The target is a YpoC-like domain-containing protein from Staphylococcus: MIDYKSQFLDLEHQLDALATKRLVGKPPSFELLDDYYHLLISYFKDINHISSIEALDDVHLIIKPFNLEERLTYILQRKHHYMGYQQMKTLKSELIKMHAAYRVRYEDDGAS

The starting binder is an antibody Fv: VH: QVQLQESGPGLVKPSETLSLTCTVSGFSVSGYNFHWVRQAPGKGLEWLGVIWYDGSTGYNTPFTSRLTISVDTSKNQFSLKLSSVTAADTAVYYCARMRIDYFSHWGQGTLVTVSS VL: EIVLTQSPDFQSVTPKEKVTITCRASQSIDDDLHWYQQKPDQSPKLLIKHASTLESGIPSRFSGSGSGTDFTLTINSLEAEDAATYYCQQAWGGRITFGQGTKLEIK

In silico complex, binder last:
Amino acid sequence: MIDYKSQFLDLEHQLDALATKRLVGKPPSFELLDDYYHLLISYFKDINHISSIEALDDVHLIIKPFNLEERLTYILQRKHHYMGYQQMKTLKSELIKMHAAYRVRYEDDGAS
Amino acid sequence: QVQLQESGPGLVKPSETLSLTCTVSGFSVSGYNFHWVRQAPGKGLEWLGVIWYDGSTGYNTPFTSRLTISVDTSKNQFSLKLSSVTAADTAVYYCARMRIDYFSHWGQGTLVTVSS
Amino acid sequence: EIVLTQSPDFQSVTPKEKVTITCRASQSIDDDLHWYQQKPDQSPKLLIKHASTLESGIPSRFSGSGSGTDFTLTINSLEAEDAATYYCQQAWGGRITFGQGTKLEIK
């Protein structure tokens, strides 16, 4: 079982410590930014029950934020940039909120 | 359906500014990413730059001092300006949309000739 | 910057032959290599994405393979309409580069 919220918090604590030294987007942060990206993509795939992001047109996405493909393009190409990290955090927060709302509406434990 | 259409002058004098517009149809230009790519006659494809959905830009290194990409949401267009042109800037100019890491949509291209 | 080097630059080919075009990246790009076809006076057309995934509507005689630094586009029984210039492309680190192109002409 993957504990995404705990892992996001752990990476954010480490990246925020680098941010106080103005190092986010510099070589010391690159591995953590890669880890954050991979965690974000893993979470996105898990909540949508998909195995890949390369064929998004071919699948129905349960959790699809506005202009998702443009945001994923930005993130993929700029994840080693401080603004890439900000966009990853924004997308992560949206996905968590949308997934929680989806679960309340459609994934009732008892009945519907 | 996304459609991209380049427009602008086909002839520009040396030292002047090359100015092109890409008209987007099928959805609002606001909130999306758009690219410019060019191809000199008989040569390969060369990426020029991108305007991101947040309004920021990224330019290929040789063009950082001369290239400006901007968006006009009221006309659903984005634009390219390339200053101080020479004959080396003669090319077919394409606007394009990238999906993740590949170009899925291209305009038809417009030839711009830099000549006296 | 990641340099993509295609081979050959030019090939004169006979219909129904198998044609192979290569693209070599100056560093590993996993399978994130894409192929385009461009006919004279036309825009590039996506053929293959992510090394081996055929784009919808592209004939099955086209295929791609490779990962890391070495990639191959194959046309299995060339048709006359396949006479075109072929480009590979990558976008790692937000720095988009193309191969120099491979021109196929019909003998």

The site is largely helical and centres on target Glu69 to Arg78, where the acidic Glu69 and Glu70 lead into a mix of hydrophobic and polar side chains. Target Glu54 and Asp57 add further negative charge. At the outset, the heavy chain supplies nearly all the contacts.

All structures and effects on binding described here come from computational prediction, not from experiment. Each variant is compared with its parent, the best design up to that point, and residues are numbered sequentially along each chain.

## Heavy-chain Tyr32 to Arg

Changing heavy-chain tyrosine 32 to arginine, in CDR-H1, is predicted to be damaging. The tyrosine rests against target Glu70, so a positive charge looks like a reasonable replacement. However, the variant cannot be placed reliably on the target, which leaves the cause unclear. The parent is kept.

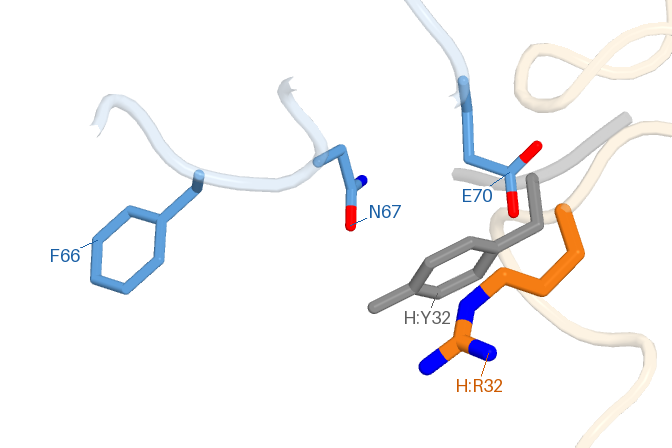
Heavy-chain tyrosine 32 (gray) to arginine (orange), with target Phe66, Asn67 and Glu70 in blue. Each close-up shows one of several predicted models, with close polar atoms joined by dashes; the text counts only contacts that most of the models share.

## Heavy-chain Ile100 to Asp

Predicted affinity falls on editing heavy-chain isoleucine 100 to aspartate. This CDR-H3 residue lies against target Leu72 while its backbone hydrogen-bonds to target Thr73 and Gln77. The variant has no dependable pose, but a charged group is probably costly to bury beside a leucine. Isoleucine stays.

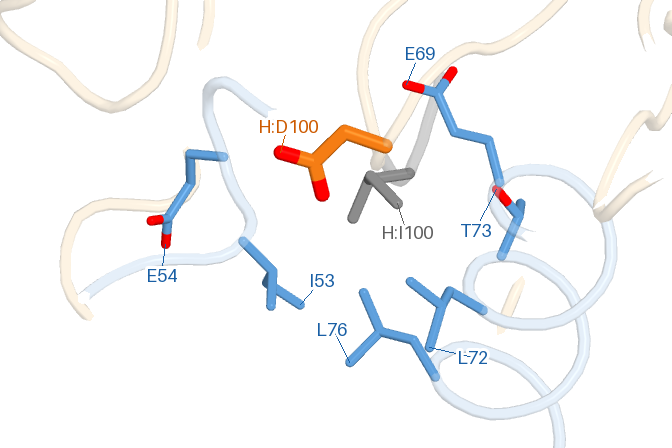
Heavy-chain isoleucine 100 to aspartate, overlaid on the parent's pose near target Glu69, Leu72 and Thr73.

## Light-chain Gly94 to Lys

The edit of light-chain glycine 94 to lysine, in CDR-L3, is predicted to be strongly deleterious. Glycine only grazes target Gln77, and the variant's position is uncertain. The loop may lack room for a long side chain, or may need a backbone shape that glycine adopts most easily. The edit is dropped.

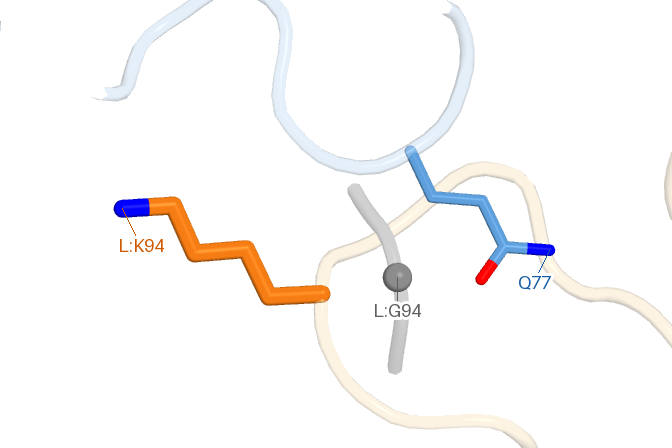
Light-chain glycine 94 to lysine, overlaid on the parent's pose beside target Gln77.

## Light-chain His50 to Glu

Changing light-chain histidine 50 to glutamate makes predicted affinity fall sharply. The histidine, in CDR-L2, sits against target Glu54. No clear binding arrangement emerges with glutamate, though repulsion between neighbouring carboxylates is a plausible reason for the loss. The parent stands.

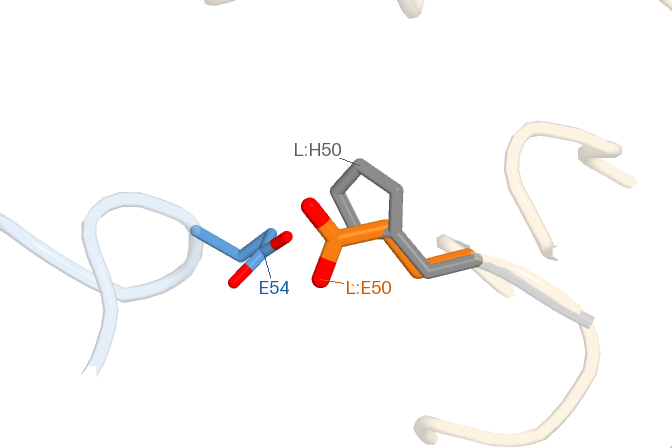
Light-chain histidine 50 to glutamate, overlaid on the parent's pose beside target Glu54.

## Heavy-chain Arg97 to Lys

Editing heavy-chain arginine 97 to lysine, in CDR-H3, is predicted to be deleterious. Arginine forms salt bridges with target Glu69 and Glu70, whereas the lysine's contacts cannot be assigned with confidence. Since the charge is preserved, the reach and broad hydrogen-bonding head of arginine may be what matters. Arginine is retained.

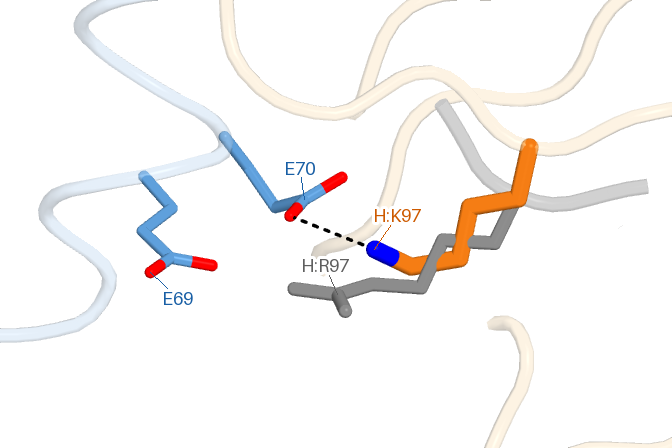
Heavy-chain arginine 97 to lysine, with target Glu69 and Glu70.

## Light-chain Asp32 to Tyr

Predicted affinity rises greatly with the edit of light-chain aspartate 32 to tyrosine, in CDR-L1. The aspartate makes no consistent contact, but tyrosine hydrogen-bonds to target Tyr37 and packs against target Tyr37 and Leu76. The larger ring appears to cover hydrophobic surface that a short acid cannot use.

Contacts also shift elsewhere. Heavy-chain Ile100 now meets target Ile53, heavy-chain Asp101 meets target Leu76, and light-chain Asp30 hydrogen-bonds to target His38. Meanwhile, heavy-chain Asp54 lets go of target Tyr74, and heavy-chain Tyr53 stops packing against target Gln87. This variant becomes the parent.

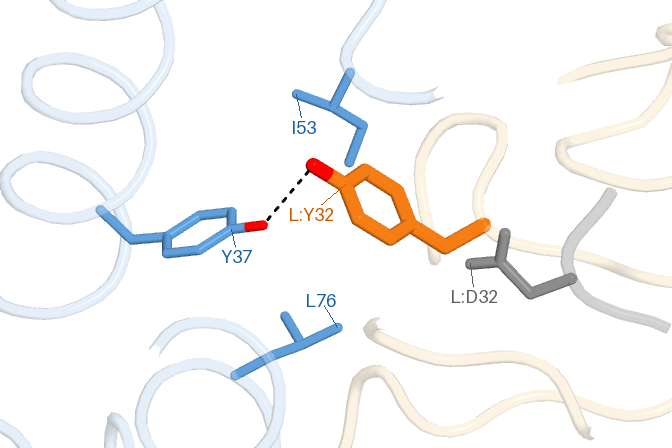
Light-chain aspartate 32 to tyrosine, with target Tyr37, Ile53 and Leu76.

## Heavy-chain Tyr32 to Trp

Changing heavy-chain tyrosine 32 to tryptophan is predicted to be damaging. Both rings lie against target Glu70, so the contacts do not explain the difference. The extra bulk gains no new partner, and the edit is set aside.

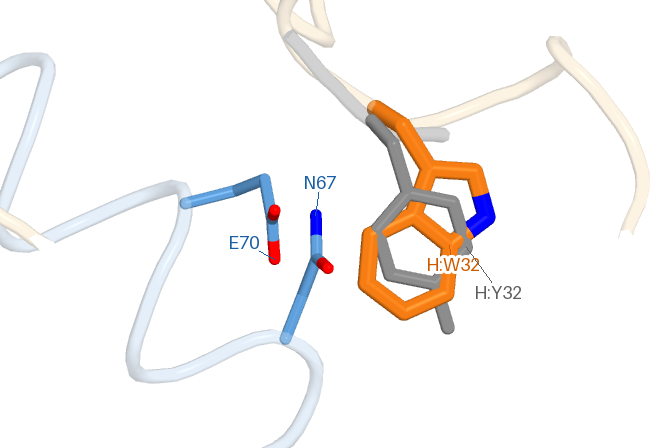
Heavy-chain tyrosine 32 to tryptophan, with target Asn67 and Glu70.

## Heavy-chain Arg97 to Ile

With the edit of heavy-chain arginine 97 to isoleucine, predicted affinity falls steeply. In this parent the arginine forms a salt bridge with target Glu70. The variant has no trustworthy pose, but a hydrocarbon side chain cannot pair with a carboxylate, which likely contributes. The parent is unchanged.

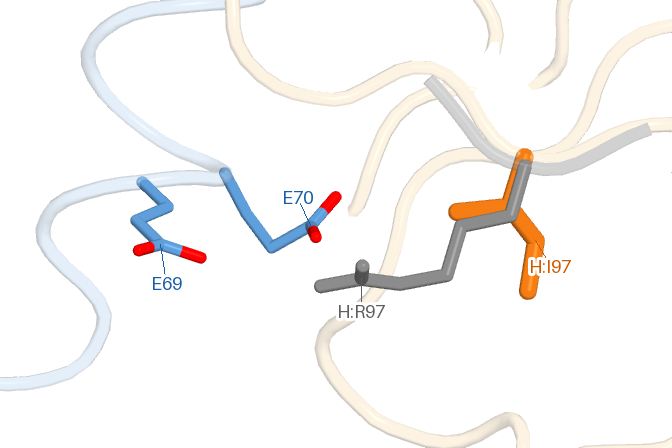
Heavy-chain arginine 97 to isoleucine, with target Glu69 and Glu70.

## Light-chain Tyr32 to Phe

Editing light-chain tyrosine 32 to phenylalanine is predicted to be deleterious. The ring still touches target Tyr37, but loses the hydrogen bond to it and the packing against target Leu76. Heavy-chain Ile100 also parts from target Ile53. Only a hydroxyl has been removed, suggesting that this group helps seat the ring. Tyrosine stays.

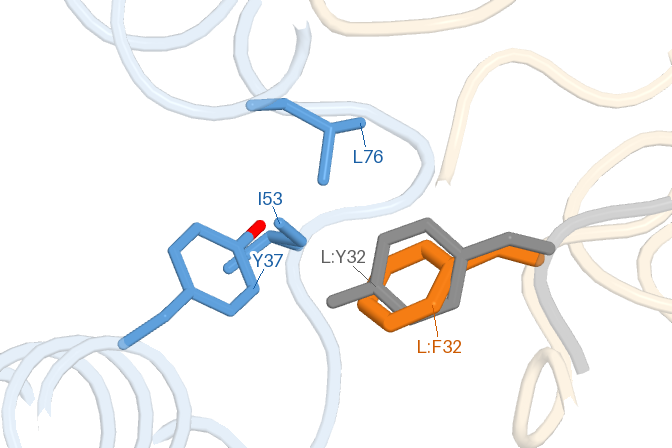
Light-chain tyrosine 32 to phenylalanine, with target Tyr37, Ile53 and Leu76.

## Heavy-chain Tyr32 to Arg, on the current parent

Changing heavy-chain tyrosine 32 to arginine is now predicted to be advantageous. Arginine packs against target Glu70 as tyrosine does. No salt bridge appears, though general attraction to the acidic surface may help.

The same edit is predicted to be damaging in the starting design, which differs only in lacking light-chain Tyr32. An edit's effect can therefore depend on the other chain. The variant takes over as parent.

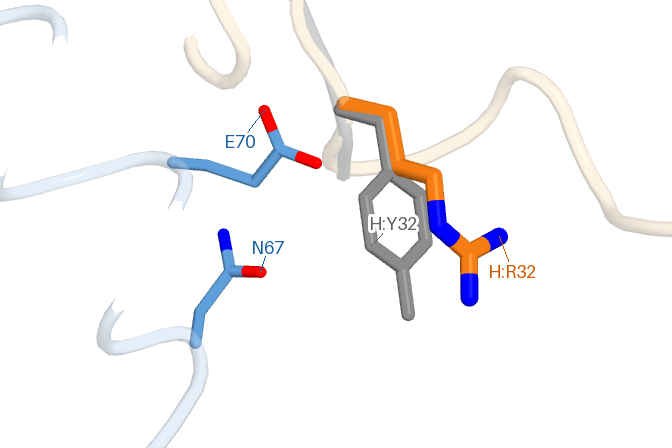
Heavy-chain tyrosine 32 to arginine, with target Asn67 and Glu70.

## Heavy-chain Ile100 to Asp, on the current parent

The edit of heavy-chain isoleucine 100 to aspartate is predicted to be severely damaging here. Isoleucine nestles against target Leu56, Glu69 and Leu72, with a backbone hydrogen bond to target Thr73. Aspartate again yields no reliable placement, and an acid probably suits neither the leucines nor the glutamate. The edit is discarded.

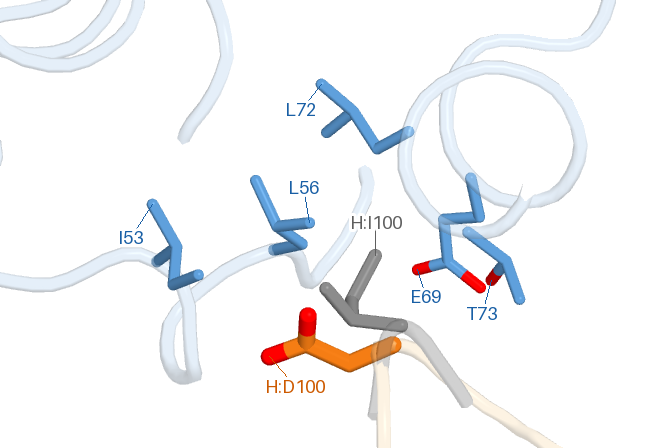
Heavy-chain isoleucine 100 to aspartate, overlaid on the parent's pose near target Leu56, Glu69, Leu72 and Thr73.

## Heavy-chain Arg32 to Lys

Editing heavy-chain arginine 32 to lysine is predicted to be neutral. Lysine keeps the packing against target Glu70 and adds a hydrogen bond to target Asn67, without a clear net gain. Either positive side chain seems to serve here, unlike at heavy-chain position 97. The parent keeps its arginine.

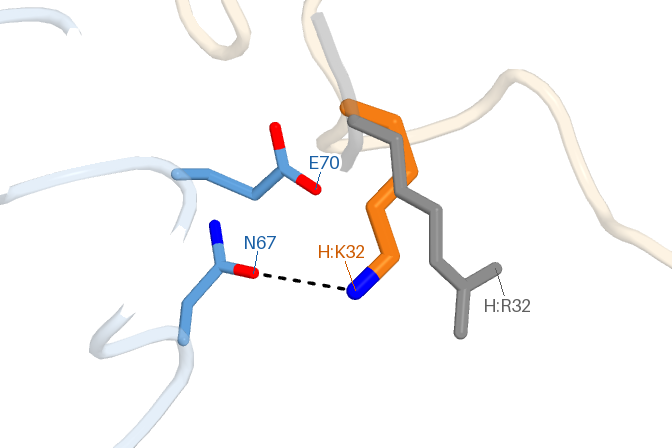
Heavy-chain arginine 32 to lysine, with target Asn67 and Glu70.

## Heavy-chain Asp101 to Ser

Changing heavy-chain aspartate 101 to serine, in CDR-H3, is predicted to be beneficial. Aspartate lies against target Leu76, which serine only brushes. Less contact can be preferable when the chemistry is mismatched, and the gain may come from removing a charge beside a hydrophobic side chain. Serine is carried forward in the new parent.

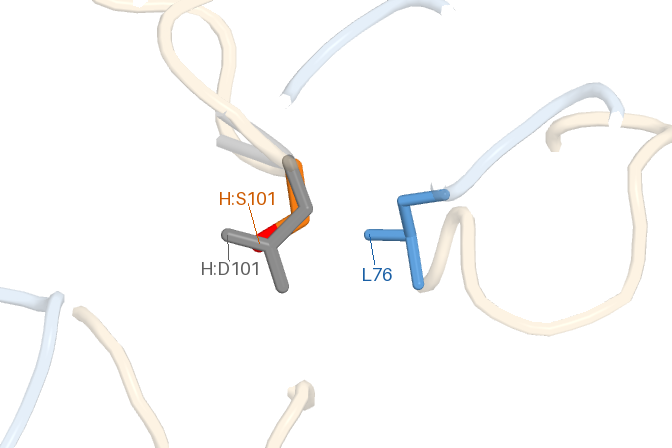
Heavy-chain aspartate 101 to serine, with target Leu76.

## Heavy-chain Ser101 to Leu

Predicted affinity falls a long way on editing heavy-chain serine 101 to leucine. Leucine makes fuller contact with target Leu76, heavy-chain Ile100 gains target Leu56, and light-chain His50 hydrogen-bonds to target Glu54.

In exchange, light-chain Trp92 loses target Leu76, heavy-chain Trp47 loses target Gln77, and light-chain Asp30 loses its hydrogen bond to target His38. The bulkier side chain may crowd its neighbours out of more valuable interactions. Serine remains.

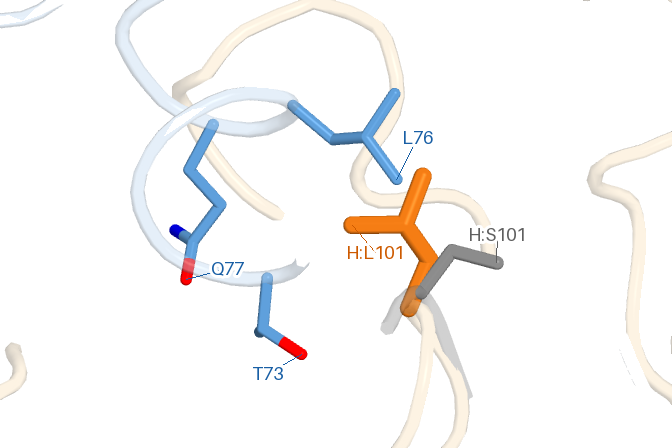
Heavy-chain serine 101 to leucine, with target Thr73, Leu76 and Gln77.

## Light-chain Trp92 to Lys

The edit of light-chain tryptophan 92 to lysine, in CDR-L3, is predicted to be deleterious. Tryptophan spreads across target Tyr37, His38, Leu76 and Lys79, and its backbone hydrogen-bonds to that lysine. Its replacement merely skims target Leu76.

Heavy-chain Trp47 also leaves target Gln77, and hydrogen bonds disappear from light-chain Asp30 to target His38 and from the heavy-chain Asn33 backbone to target Glu70. A slender, charged side chain apparently cannot stand in for the broad ring. The parent is kept.

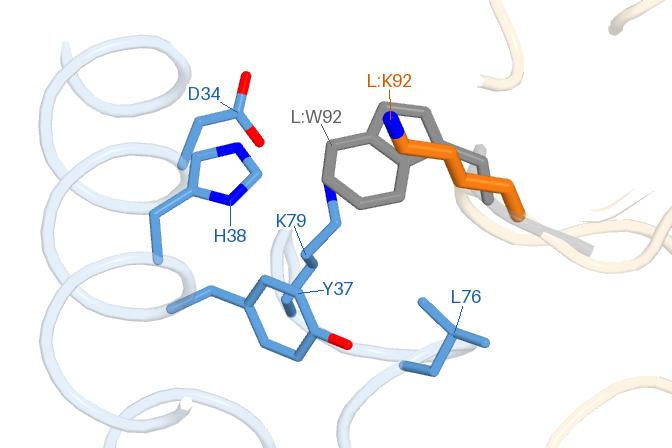
Light-chain tryptophan 92 to lysine, with target Asp34, Tyr37, His38, Leu76 and Lys79.

## The resulting design

The best design combines light-chain Tyr32 with heavy-chain Arg32 and Ser101. Its interface is modelled with confidence, and its predicted affinity is far above that of the start.

Its sequence is: VH: QVQLQESGPGLVKPSETLSLTCTVSGFSVSGRNFHWVRQAPGKGLEWLGVIWYDGSTGYNTPFTSRLTISVDTSKNQFSLKLSSVTAADTAVYYCARMRISYFSHWGQGTLVTVSS VL: EIVLTQSPDFQSVTPKEKVTITCRASQSIDDYLHWYQQKPDQSPKLLIKHASTLESGIPSRFSGSGSGTDFTLTINSLEAEDAATYYCQQAWGGRITFGQGTKLEIK

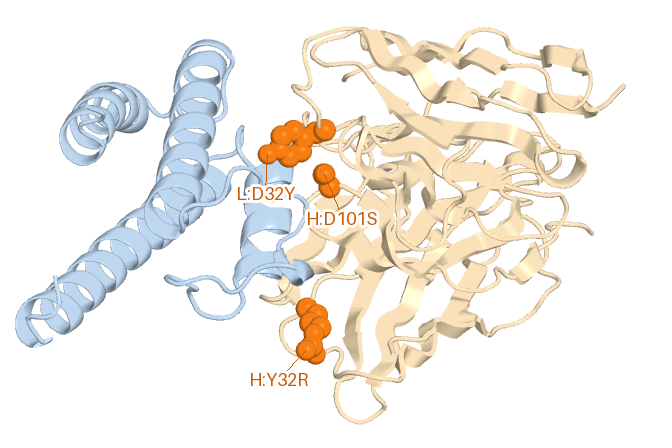
The whole final complex, with the target pale blue, the binder pale orange and the side chains that differ from the start as orange spheres.

## What this target wants

The predictions favor positive charge facing the target's acidic residues. Heavy-chain Arg97 bridges target Glu69 and Glu70 and is preferred over lysine or isoleucine. Heavy-chain position 32 does about equally well with arginine or lysine once light-chain Tyr32 is present. Heavy-chain Arg99 pairs with target Asp57 and Glu69, while heavy-chain Trp52 and Tyr53 lie along the central helix, although no variant tests these residues.

On the more hydrophobic surface, the predictions favor heavy-chain Ile100 against target Ile53 and Leu72, and light-chain Tyr32 and Trp92 around target Tyr37 and Leu76, with the tyrosine's hydroxyl intact. Small residues fare best at heavy-chain position 101 (serine) and light-chain position 94 (glycine).

They argue against acids at heavy-chain positions 100 and 101 or light-chain positions 32 and 50, and against lysine at light-chain positions 92 and 94. They also disfavor tryptophan at heavy-chain position 32, and the bulk of leucine at heavy-chain position 101, even though it adds local packing.